Substitutions in an antibody Fv directed at an ArnR1-like winged helix protein

The binder covers a mostly helical surface of the ArnR1-like winged helix-turn-helix domain-containing protein from Orenia metallireducens, where leucines and isoleucines lie among charged side chains. All structures and outcomes here are computed rather than measured, with each effect inferred from a predicted interface.

Target sequence: MNSFTSTFSSINESKILKCLYFSYQPNYIYRMKEKGFNKIDLLRTLEKALEHGLVQIDLHEYNSDKNIVCLTSKGKRYVESMLKDNVV

Starting Fv: VH: EVQLVESGGGLVQPGGSLRLSCAASGFTVLLYGMHWVRQAPGKGLEWVASIWPLFGFTSYADSVKGRFTISADTSKNTAYLQMNSLRAEDTAVYYCARSRRPGYDFDYSFAYWGQGTLVTVSS VL: DIQMTQSPSSLSASVGDRVTITCRASQSIGNYLAWYQQKPGKAPKLLIYSASSLQSGVPSRFSGSRSGTDFTLTISSLQPEDFATYYCQQGDVLPFTFGQGTKVEIK

Predicted starting complex, target first:
């Protein structure tokens, strides 16, 4: 729980991680782009999550829009911890 | 060692086309943001375009949108800038750059730069 | 788009002087500001990232600070190799934008 709290300090970054967690469908890059997030917030969040091992990317052949963003076990626990902090 | 080497600059007529290449070594282009920044003679720096190959994101300055296309060939570890419908105001040294990727903060500062390649658009 | 306004546009200074260059963002950019040094005929060199963090290999006489949307690059004791043009750049919002530059000249 330590430094992760400061890593995703933007409200939009938190919303993006929660979106990955609650999705019922594969999180294709093209679907993430369609959700209306600010482009650089989405990009920054995905890069941070990848660097910190919160997501992994399931690569498509040659179409990066069909890459899938998958929360890792660590990523799921991070989002769950974030959700507990928001419950009174 | 991170290195970026631009090529493909030259003299071209207005309305012409040119493709710049940025050969990268010391890192894989797939995993990083790659950028083109230009500098007209005697002028300041202007961001032109960016690509994040892993996520298929591209972005362009308004002055080049619709005329320039940034791309990457990850098998050749090279980024490209295709420049169409060139104008005199596109005359500049074109730099390829890679952003920093710090552990906790992802600012888009440009830590690595190539030597630049000159594009001259003139009759 | 975020405008980055540098001041001064140029300055003359002597070796050993303390030099201060400022950059103002037209809106909040957090700490996502970089400083570059550029010498004639050369590519820019990153000096400061994240407003105040010193890039590896850059001398400690260079420092950066932030107050709101105002950012400052300071050279504590100017050296002969520091005569160059300096640019700020915001990396918070697309399109990324640079200040117009500050030329530091010897006198």
């Amino acid at each position: 729980m330590n430094s992760f709290t400061s890593t995703f300090s933007s409200i939009n970054e938190s919303k993006i991680l929660k979106c990955l967690y609650f999705s019922y469908q594969p999180n294709y890059i093209y679907r993430m782009k369609e959700k209306g997030f600010n482009k650089i917030d989405l990009l920054r969040t995905l890069e941070k999550a990848l660097e910190h091992g919160l997501v992994q990317i399931d690569l498509h052949e040659y179409n990066s829009d069909k890459n899938i963003v998958c929360l890792t076990s660590k990523g799921k626990r991070y989002v769950e911890s974030m959700l507990k902090d928001n419950v009174v | 060692e991170v290195q970026l080497v631009e090529s493909g600059g030259g003299l071209v007529q207005p309305g012409g086309s040119l493709r710049l290449s940025c050969a990268a070594s010391g890192f894989t282009v797939l995993l990083y943001g790659m950028h083109w920044v230009r500098q007209a003679p005697g002028k300041g720096l202007e961001w032109v375009a960016s690509i994040w190959p892993l996520f298929g994101f591209t972005s362009y300055a308004d002055s080049v949108k619709g005329r320039f296309t940034i791309s990457a060939d990850t098998s050749k570890n090279t980024a490209y800038l295709q420049m169409n419908s060139l104008r005199a105001e596109d005359t500049a040294v074109y730099y390829c750059a890679r952003s920093r990727r710090p552990g906790y903060d992802f600012d888009y500062s440009f830590a690595y730069w190539g030597q630049g390649t000159l594009v001259t658009v003139s009759s | 788009d975020i405008q980055m306004t540098q001041s001064p546009s140029s300055l003359s200074a002597s070796v050993g002087d303390r030099v201060t260059i400022t950059c103002r963002a037209s809106q909040s950019i957090g700490n996502y500001l970089a400083w570059y040094q550029q010498k004639p005929g050369k590519a820019p060199k990153l000096l400061i990232y994240s407003a105040s963090s010193l890039q590896s290999g850059v001398p400690s006489r260079f420092s950066g600070s932030r107050s709101g949307t105002d950012f400052t690059l300071t050279i504590s004791s100017l050296q002969p190799e520091d005569f160059a043009t300096y640019y700020c750049q915001q990396g918070d919002v697309l399109p990324f934008t640079f200040g117009q530059g500050t030329k530091v000249e010897i006198k």

The prefixes H: and L: mark the binder's heavy and light chains, and unprefixed residues belong to the target. Numbering is sequential along each chain. Each variant is built on the template, the best design so far, and only improvements are carried forward.

The first variant combines H:P102G in CDR-H3, where proline has no steady contact, with L:L94D in CDR-L3, where leucine lies against Lys39 and Ile40. It is predicted to engage the target more tightly than the starting design and becomes the template. L:Asp94 keeps the Ile40 contact and forms a salt bridge with Lys39, while H:Gly102 grazes Glu51. Either charge pairing or a more flexible loop could account for the gain.

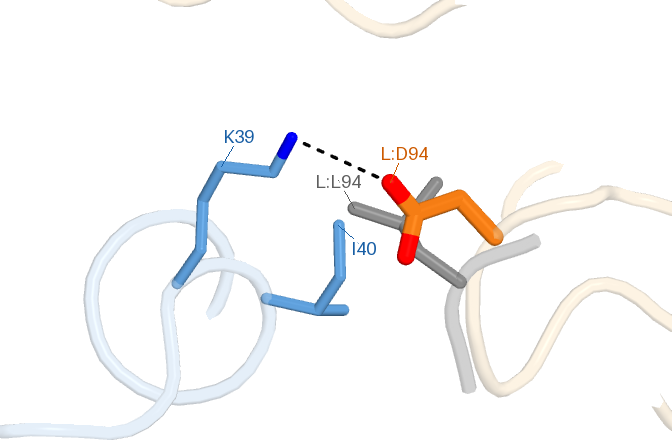
L:L94D beside Lys39 and Ile40, with the old side chain gray, the new one orange and target residues blue. In every panel, a dashed line is a polar contact in that particular model; a bond that most other predictions lack is treated as absent in the text.

H:F57W enlarges a CDR-H2 ring touching Lys33, Lys39, Leu42 and Leu43, and L:D94E lengthens the acid paired with Lys39. If tested, this variant is expected to come out behind the template. Both residues keep their partners, but H:Tyr108 loses contact with Leu43. The extra bulk may disturb neighboring packing, despite new polar contacts elsewhere.

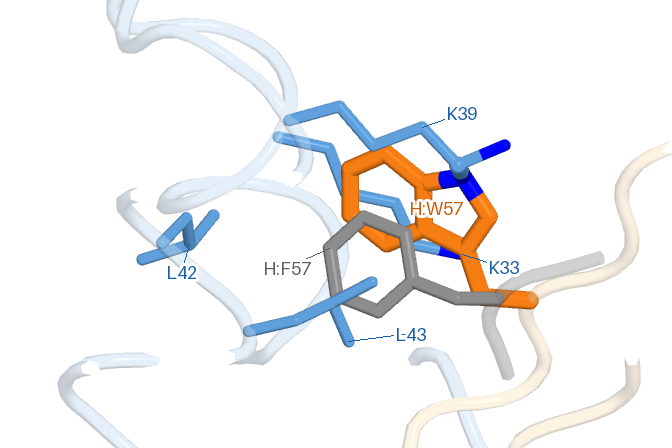
H:F57W with Lys33, Lys39, Leu42 and Leu43.

H:Y108F removes the hydroxyl from a CDR-H3 tyrosine that rests on Ile40, Leu43 and Arg44 and hydrogen bonds to Glu47 and the Arg44 backbone. L:F96Y adds one to a CDR-L3 ring that skims Ile40. With both, predicted affinity falls sharply. The binder cannot be placed reliably, so the missing hydrogen bonds are only a plausible cause.

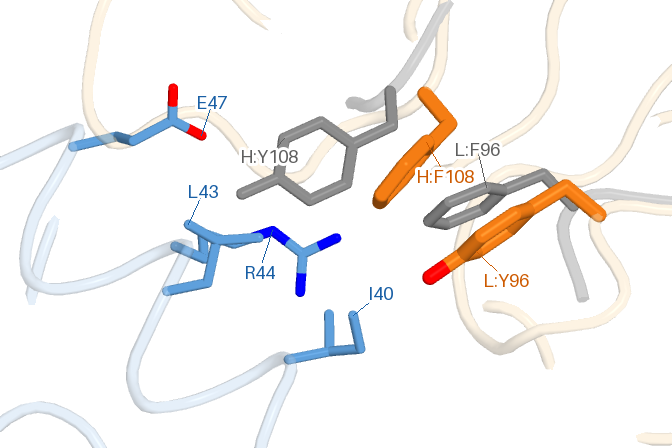
H:Y108F and L:F96Y laid onto the template's pose, with Ile40, Leu43, Arg44 and Glu47.

L:Y32F alters a CDR-L1 tyrosine lying against Arg44. The binder bearing it is predicted to engage the target about as tightly as the template does. Phenylalanine preserves the contact, suggesting that the ring suffices here.

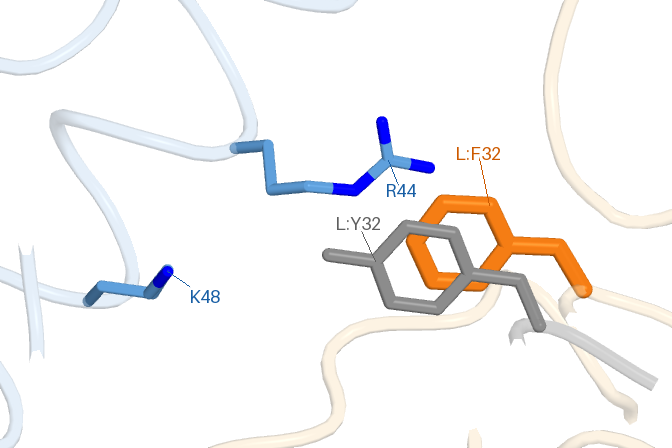
L:Y32F with Arg44 and Lys48.

H:P53L replaces a CDR-H2 proline that brushes Ser64, and L:G91W replaces a CDR-L3 glycine whose backbone hydrogen bonds to Arg44. The prediction puts this pair behind the template. L:Trp91 keeps that bond and H:Leu53 gains a backbone bond to Ser64, but H:Tyr104 leaves His52 and H:Phe106 loses its backbone bond to Arg44. Added bulk may displace CDR-H3.

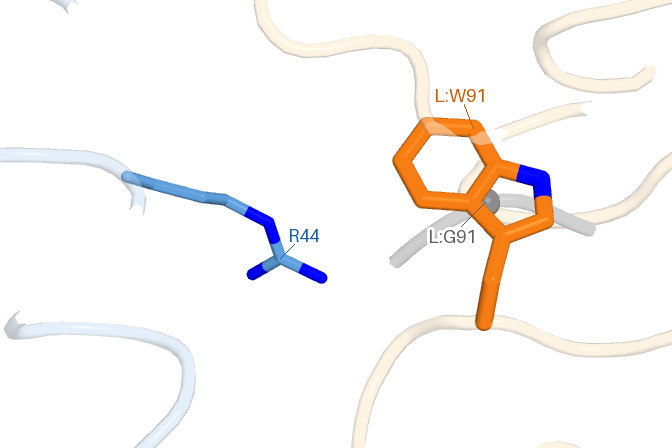
L:G91W beside Arg44.

L:V93S changes a CDR-L3 valine in marginal contact with Ile40. Predicted affinity rises, and the substitution joins the template. Serine is equally peripheral, and L:Asp92 loses its salt bridge with Arg44, so the contacts do not explain the gain.

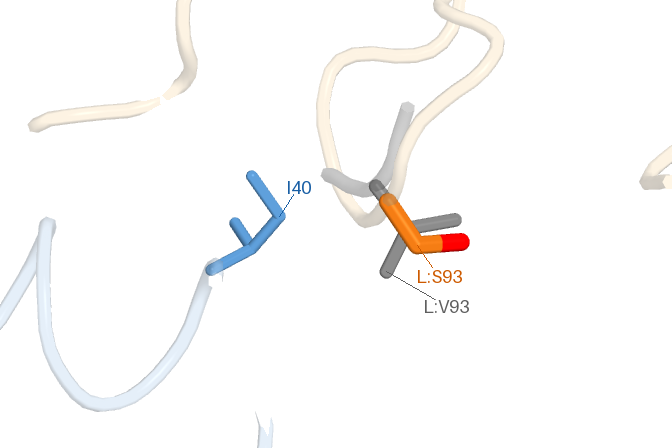
L:V93S beside Ile40.

H:L54M replaces a CDR-H2 leucine that meets Ile57 and bonds through its backbone to Asn67, while H:G102L adds a side chain near Glu51. This binder is predicted to hold the target less tightly than the template does. Methionine keeps both contacts, and H:Leu102 finds no steady partner. A hydrophobic group left unpaired, or methionine's greater flexibility, may be the cost.

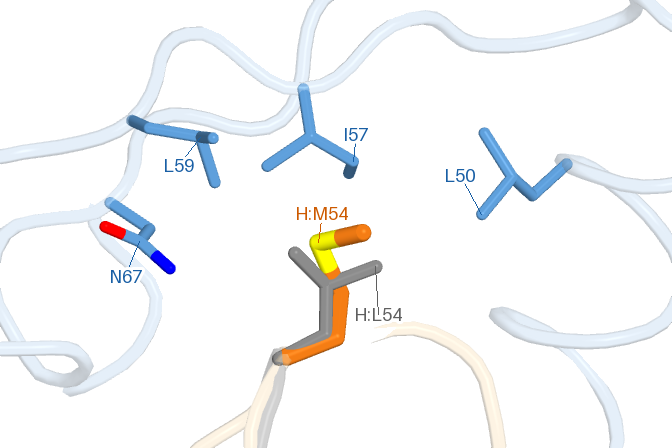
H:L54M with Leu50, Ile57, Leu59 and Asn67.

H:W52M removes a CDR-H2 ring resting on Leu43, and L:D92K reverses the charge of a CDR-L3 residue whose backbone bonds to Arg44. In a test, the variant is expected to finish far behind the template. No dependable binding arrangement emerges. Lost aromatic packing and repulsion from Arg44 are both possible reasons.

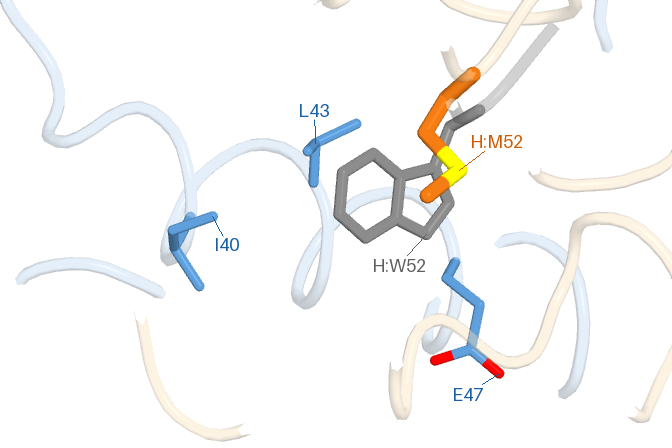
H:W52M with Ile40, Leu43 and Glu47.

H:S59Y replaces a CDR-H2 serine hydrogen bonded to Lys39, and H:Y108N shortens the residue spanning Ile40, Leu43, Arg44 and Glu47. Computed affinity drops steeply, and the binder's position becomes uncertain. Asparagine probably cannot reproduce tyrosine's reach and packing, although H:Tyr59 may also contribute.

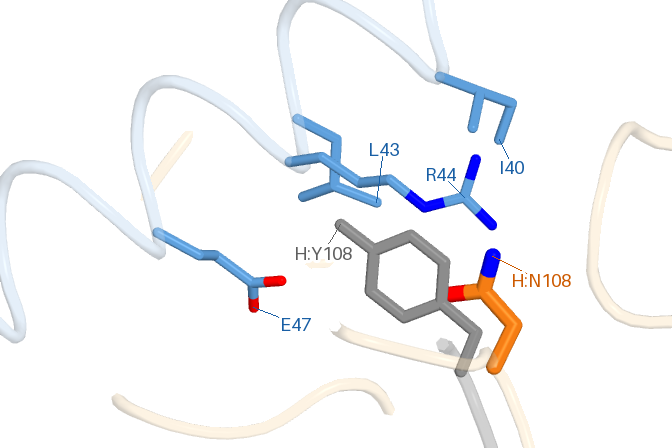
H:Y108N with Ile40, Leu43, Arg44 and Glu47.

H:Y108D puts an acid in place of the same Glu47-bonded tyrosine, and L:G91A adds a methyl group where the backbone meets Arg44. The modelled binder engages the target much less tightly than the template does. Alanine retains the backbone bond, but aspartate gives up the tyrosine's contacts and brings negative charge close to Glu47. Repulsion likely compounds the lost packing.

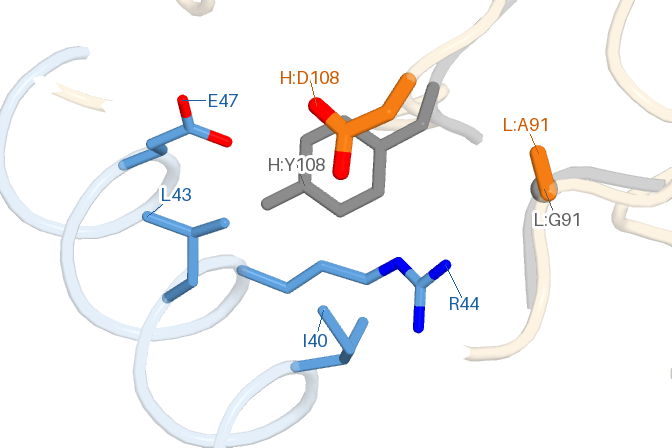
H:Y108D and L:G91A with Ile40, Leu43, Arg44 and Glu47.

H:L54I reshapes the leucine against Ile57, and H:G102N replaces the glycine grazing Glu51. If tested, the pair is expected to come out about level with the template. Isoleucine keeps the existing contacts and also reaches Leu59, while asparagine stays at the margin. A branched hydrophobe and a small polar residue thus appear acceptable together.

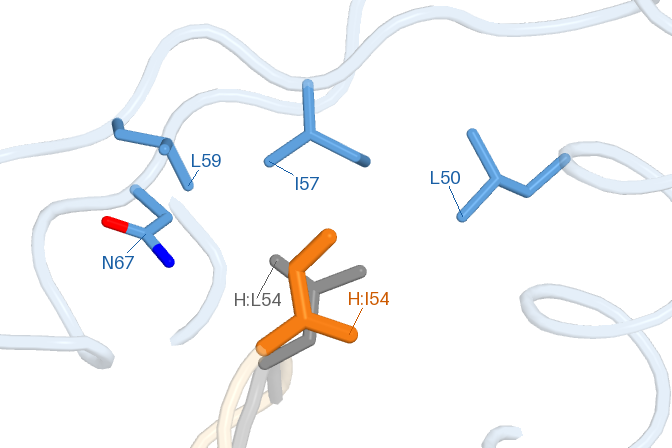
H:L54I with Leu50, Ile57, Leu59 and Asn67.

H:L30F enlarges a CDR-H1 leucine that scarcely reaches Leu59, and L:D94W replaces the aspartate that pairs with Lys39 and touches Ile40. With these, predicted affinity rises, and both enter the template. H:Phe30 settles against Leu59, L:Trp94 covers Lys39, Ile40 and Leu43, and H:Trp52 gains a hydrogen bond to Glu47. Broader nonpolar contact seems to outweigh the lost salt bridge, though neither substitution can be credited alone.

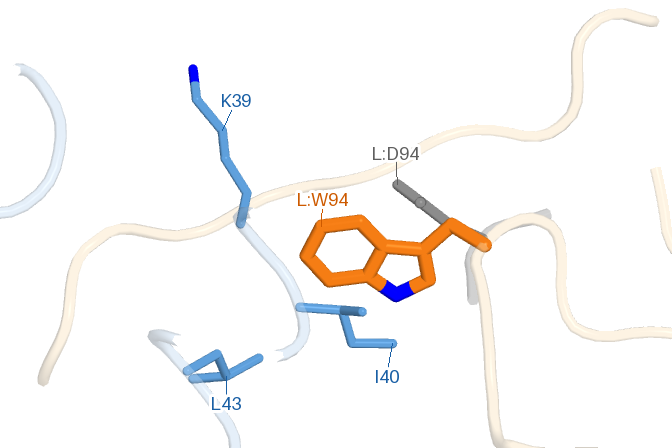
L:D94W with Lys39, Ile40 and Leu43.

H:L54F enlarges the leucine on Ile57, and H:R101P removes a CDR-H3 arginine salt bridged to Glu51. The binder bearing both is predicted to engage less tightly than the template. H:Phe54 reaches Leu50, Ile57 and Leu59, but H:Phe30 loses Leu59 and the proline has no steady contact. The missing charge pair or competition between the rings may be responsible.

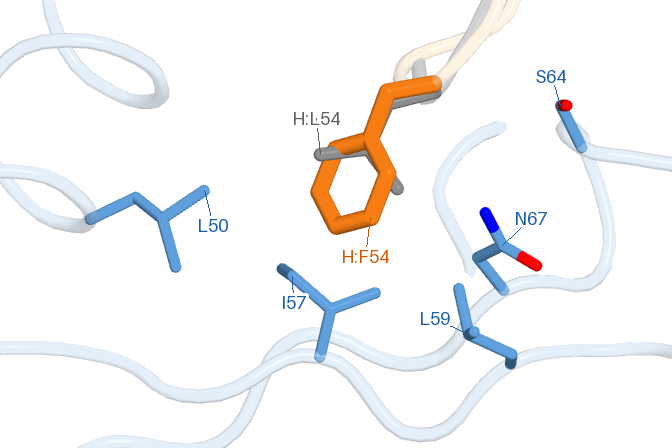
H:L54F with Leu50, Ile57, Leu59, Ser64 and Asn67.

H:F106Q replaces a CDR-H3 ring lying across Arg44, Glu47, Lys48 and Glu51. The prediction places it roughly level with the template. Glutamine keeps the backbone bond to Arg44 and still meets Glu47 and Lys48, while H:Asp105 gains a salt bridge with Lys48 but approaches the like-charged Glu13. Gains and losses may cancel on this charged patch.

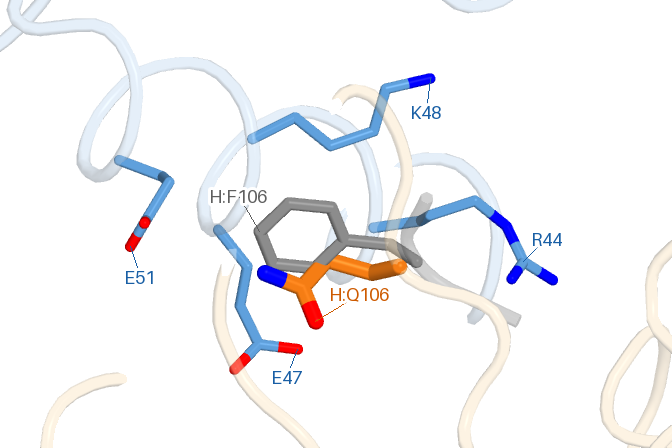
H:F106Q with Arg44, Glu47, Lys48 and Glu51.

H:F55A truncates a CDR-H2 phenylalanine that sits among Ile29, Leu43, Leu46 and Glu47 and bonds through its backbone to Lys33. Predicted affinity falls by a large margin. Alanine only brushes Ile29 and Leu43, and the backbone bond disappears. This single substitution points to the ring as a hydrophobic anchor.

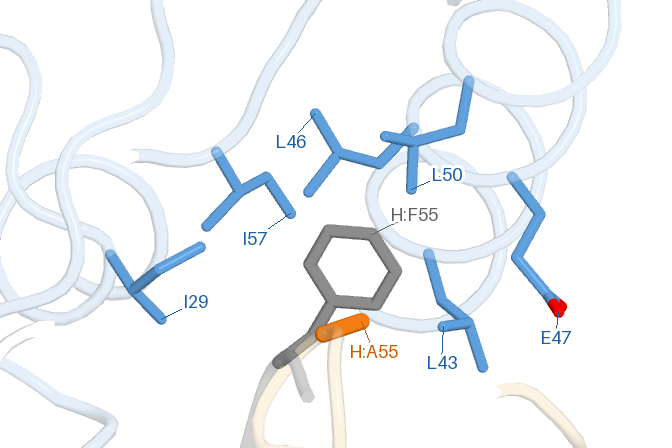
H:F55A with Ile29, Leu43, Leu46, Glu47, Leu50 and Ile57.

H:L54S replaces the leucine on Ile57, and H:F106R replaces the ring across Arg44, Glu47, Lys48 and Glu51. This binder is computed to engage far less tightly than the template. H:Arg106 forms salt bridges with Glu47 and Glu51, but H:Arg101 loses its own with Glu51, and serine gives up Ile57. The new charge pairs may partly displace an old one while failing to repay the lost packing.

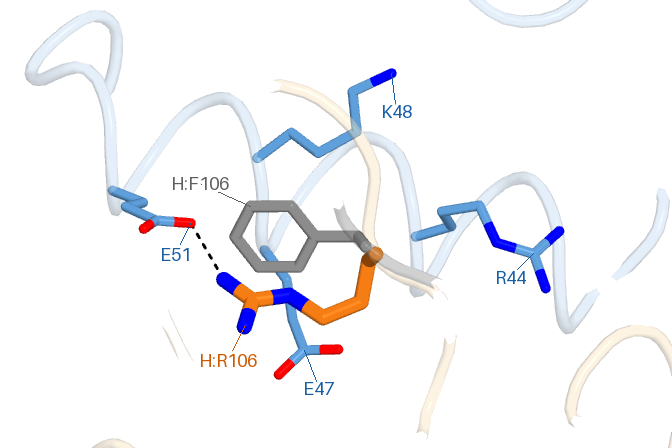
H:F106R with Arg44, Glu47, Lys48 and Glu51.

H:D105E lengthens a CDR-H3 acid that has no steady target contact in the template. If tested, it is expected to come out about even with the template. Glutamate likewise finds no partner, which probably explains the tolerance.

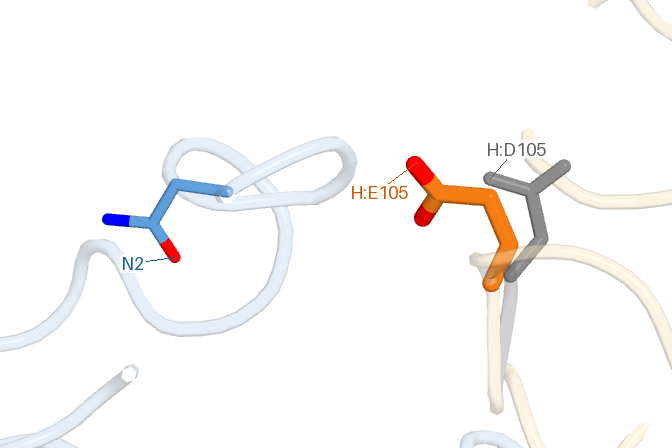
H:D105E with Asn2.

The best design carries H:L30F, H:P102G, L:V93S and L:L94W relative to the start. It is predicted to bind far better than the starting Fv, and its interface is modelled with confidence.

Final Fv: VH: EVQLVESGGGLVQPGGSLRLSCAASGFTVFLYGMHWVRQAPGKGLEWVASIWPLFGFTSYADSVKGRFTISADTSKNTAYLQMNSLRAEDTAVYYCARSRRGGYDFDYSFAYWGQGTLVTVSS VL: DIQMTQSPSSLSASVGDRVTITCRASQSIGNYLAWYQQKPGKAPKLLIYSASSLQSGVPSRFSGSRSGTDFTLTISSLQPEDFATYYCQQGDSWPFTFGQGTKVEIK

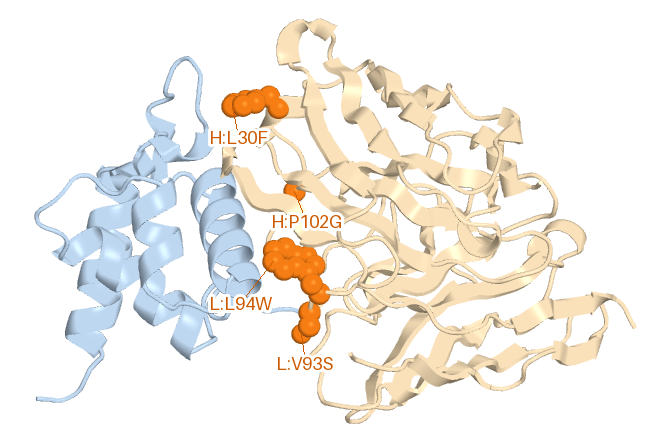
The final complex, with the target pale blue, the binder pale orange and side chains that differ from the start as orange spheres.

The predictions favor aromatic side chains over the helical surface around Ile40 and Leu43. H:Phe55 has the clearest support as an anchor. H:Tyr108 combines packing with hydrogen bonds to Glu47 and the Arg44 backbone, and every variant replacing it fares far worse, although each carries a second substitution. H:Trp52, H:Phe57 and L:Trp94 complete this cover. Toward Ile57 and Leu59, the favored arrangement is H:Phe30 with a branched hydrophobe such as H:Leu54.

The charged part of the site is met by H:Arg101 at Glu51 and, at Arg44, by a ring at L:32 and the backbones of L:Gly91, L:Asp92 and H:Phe106. The predictions accept glutamine at H:106, either acid at H:105 and glycine or asparagine at H:102, and they prefer serine to valine at L:93. They argue against shrinking the central aromatics and, on the evidence of paired substitutions, against placing like charges near Glu47 or Arg44 or adding a bulky group at L:91. Extra salt bridges alone are no reliable guide to better predicted binding.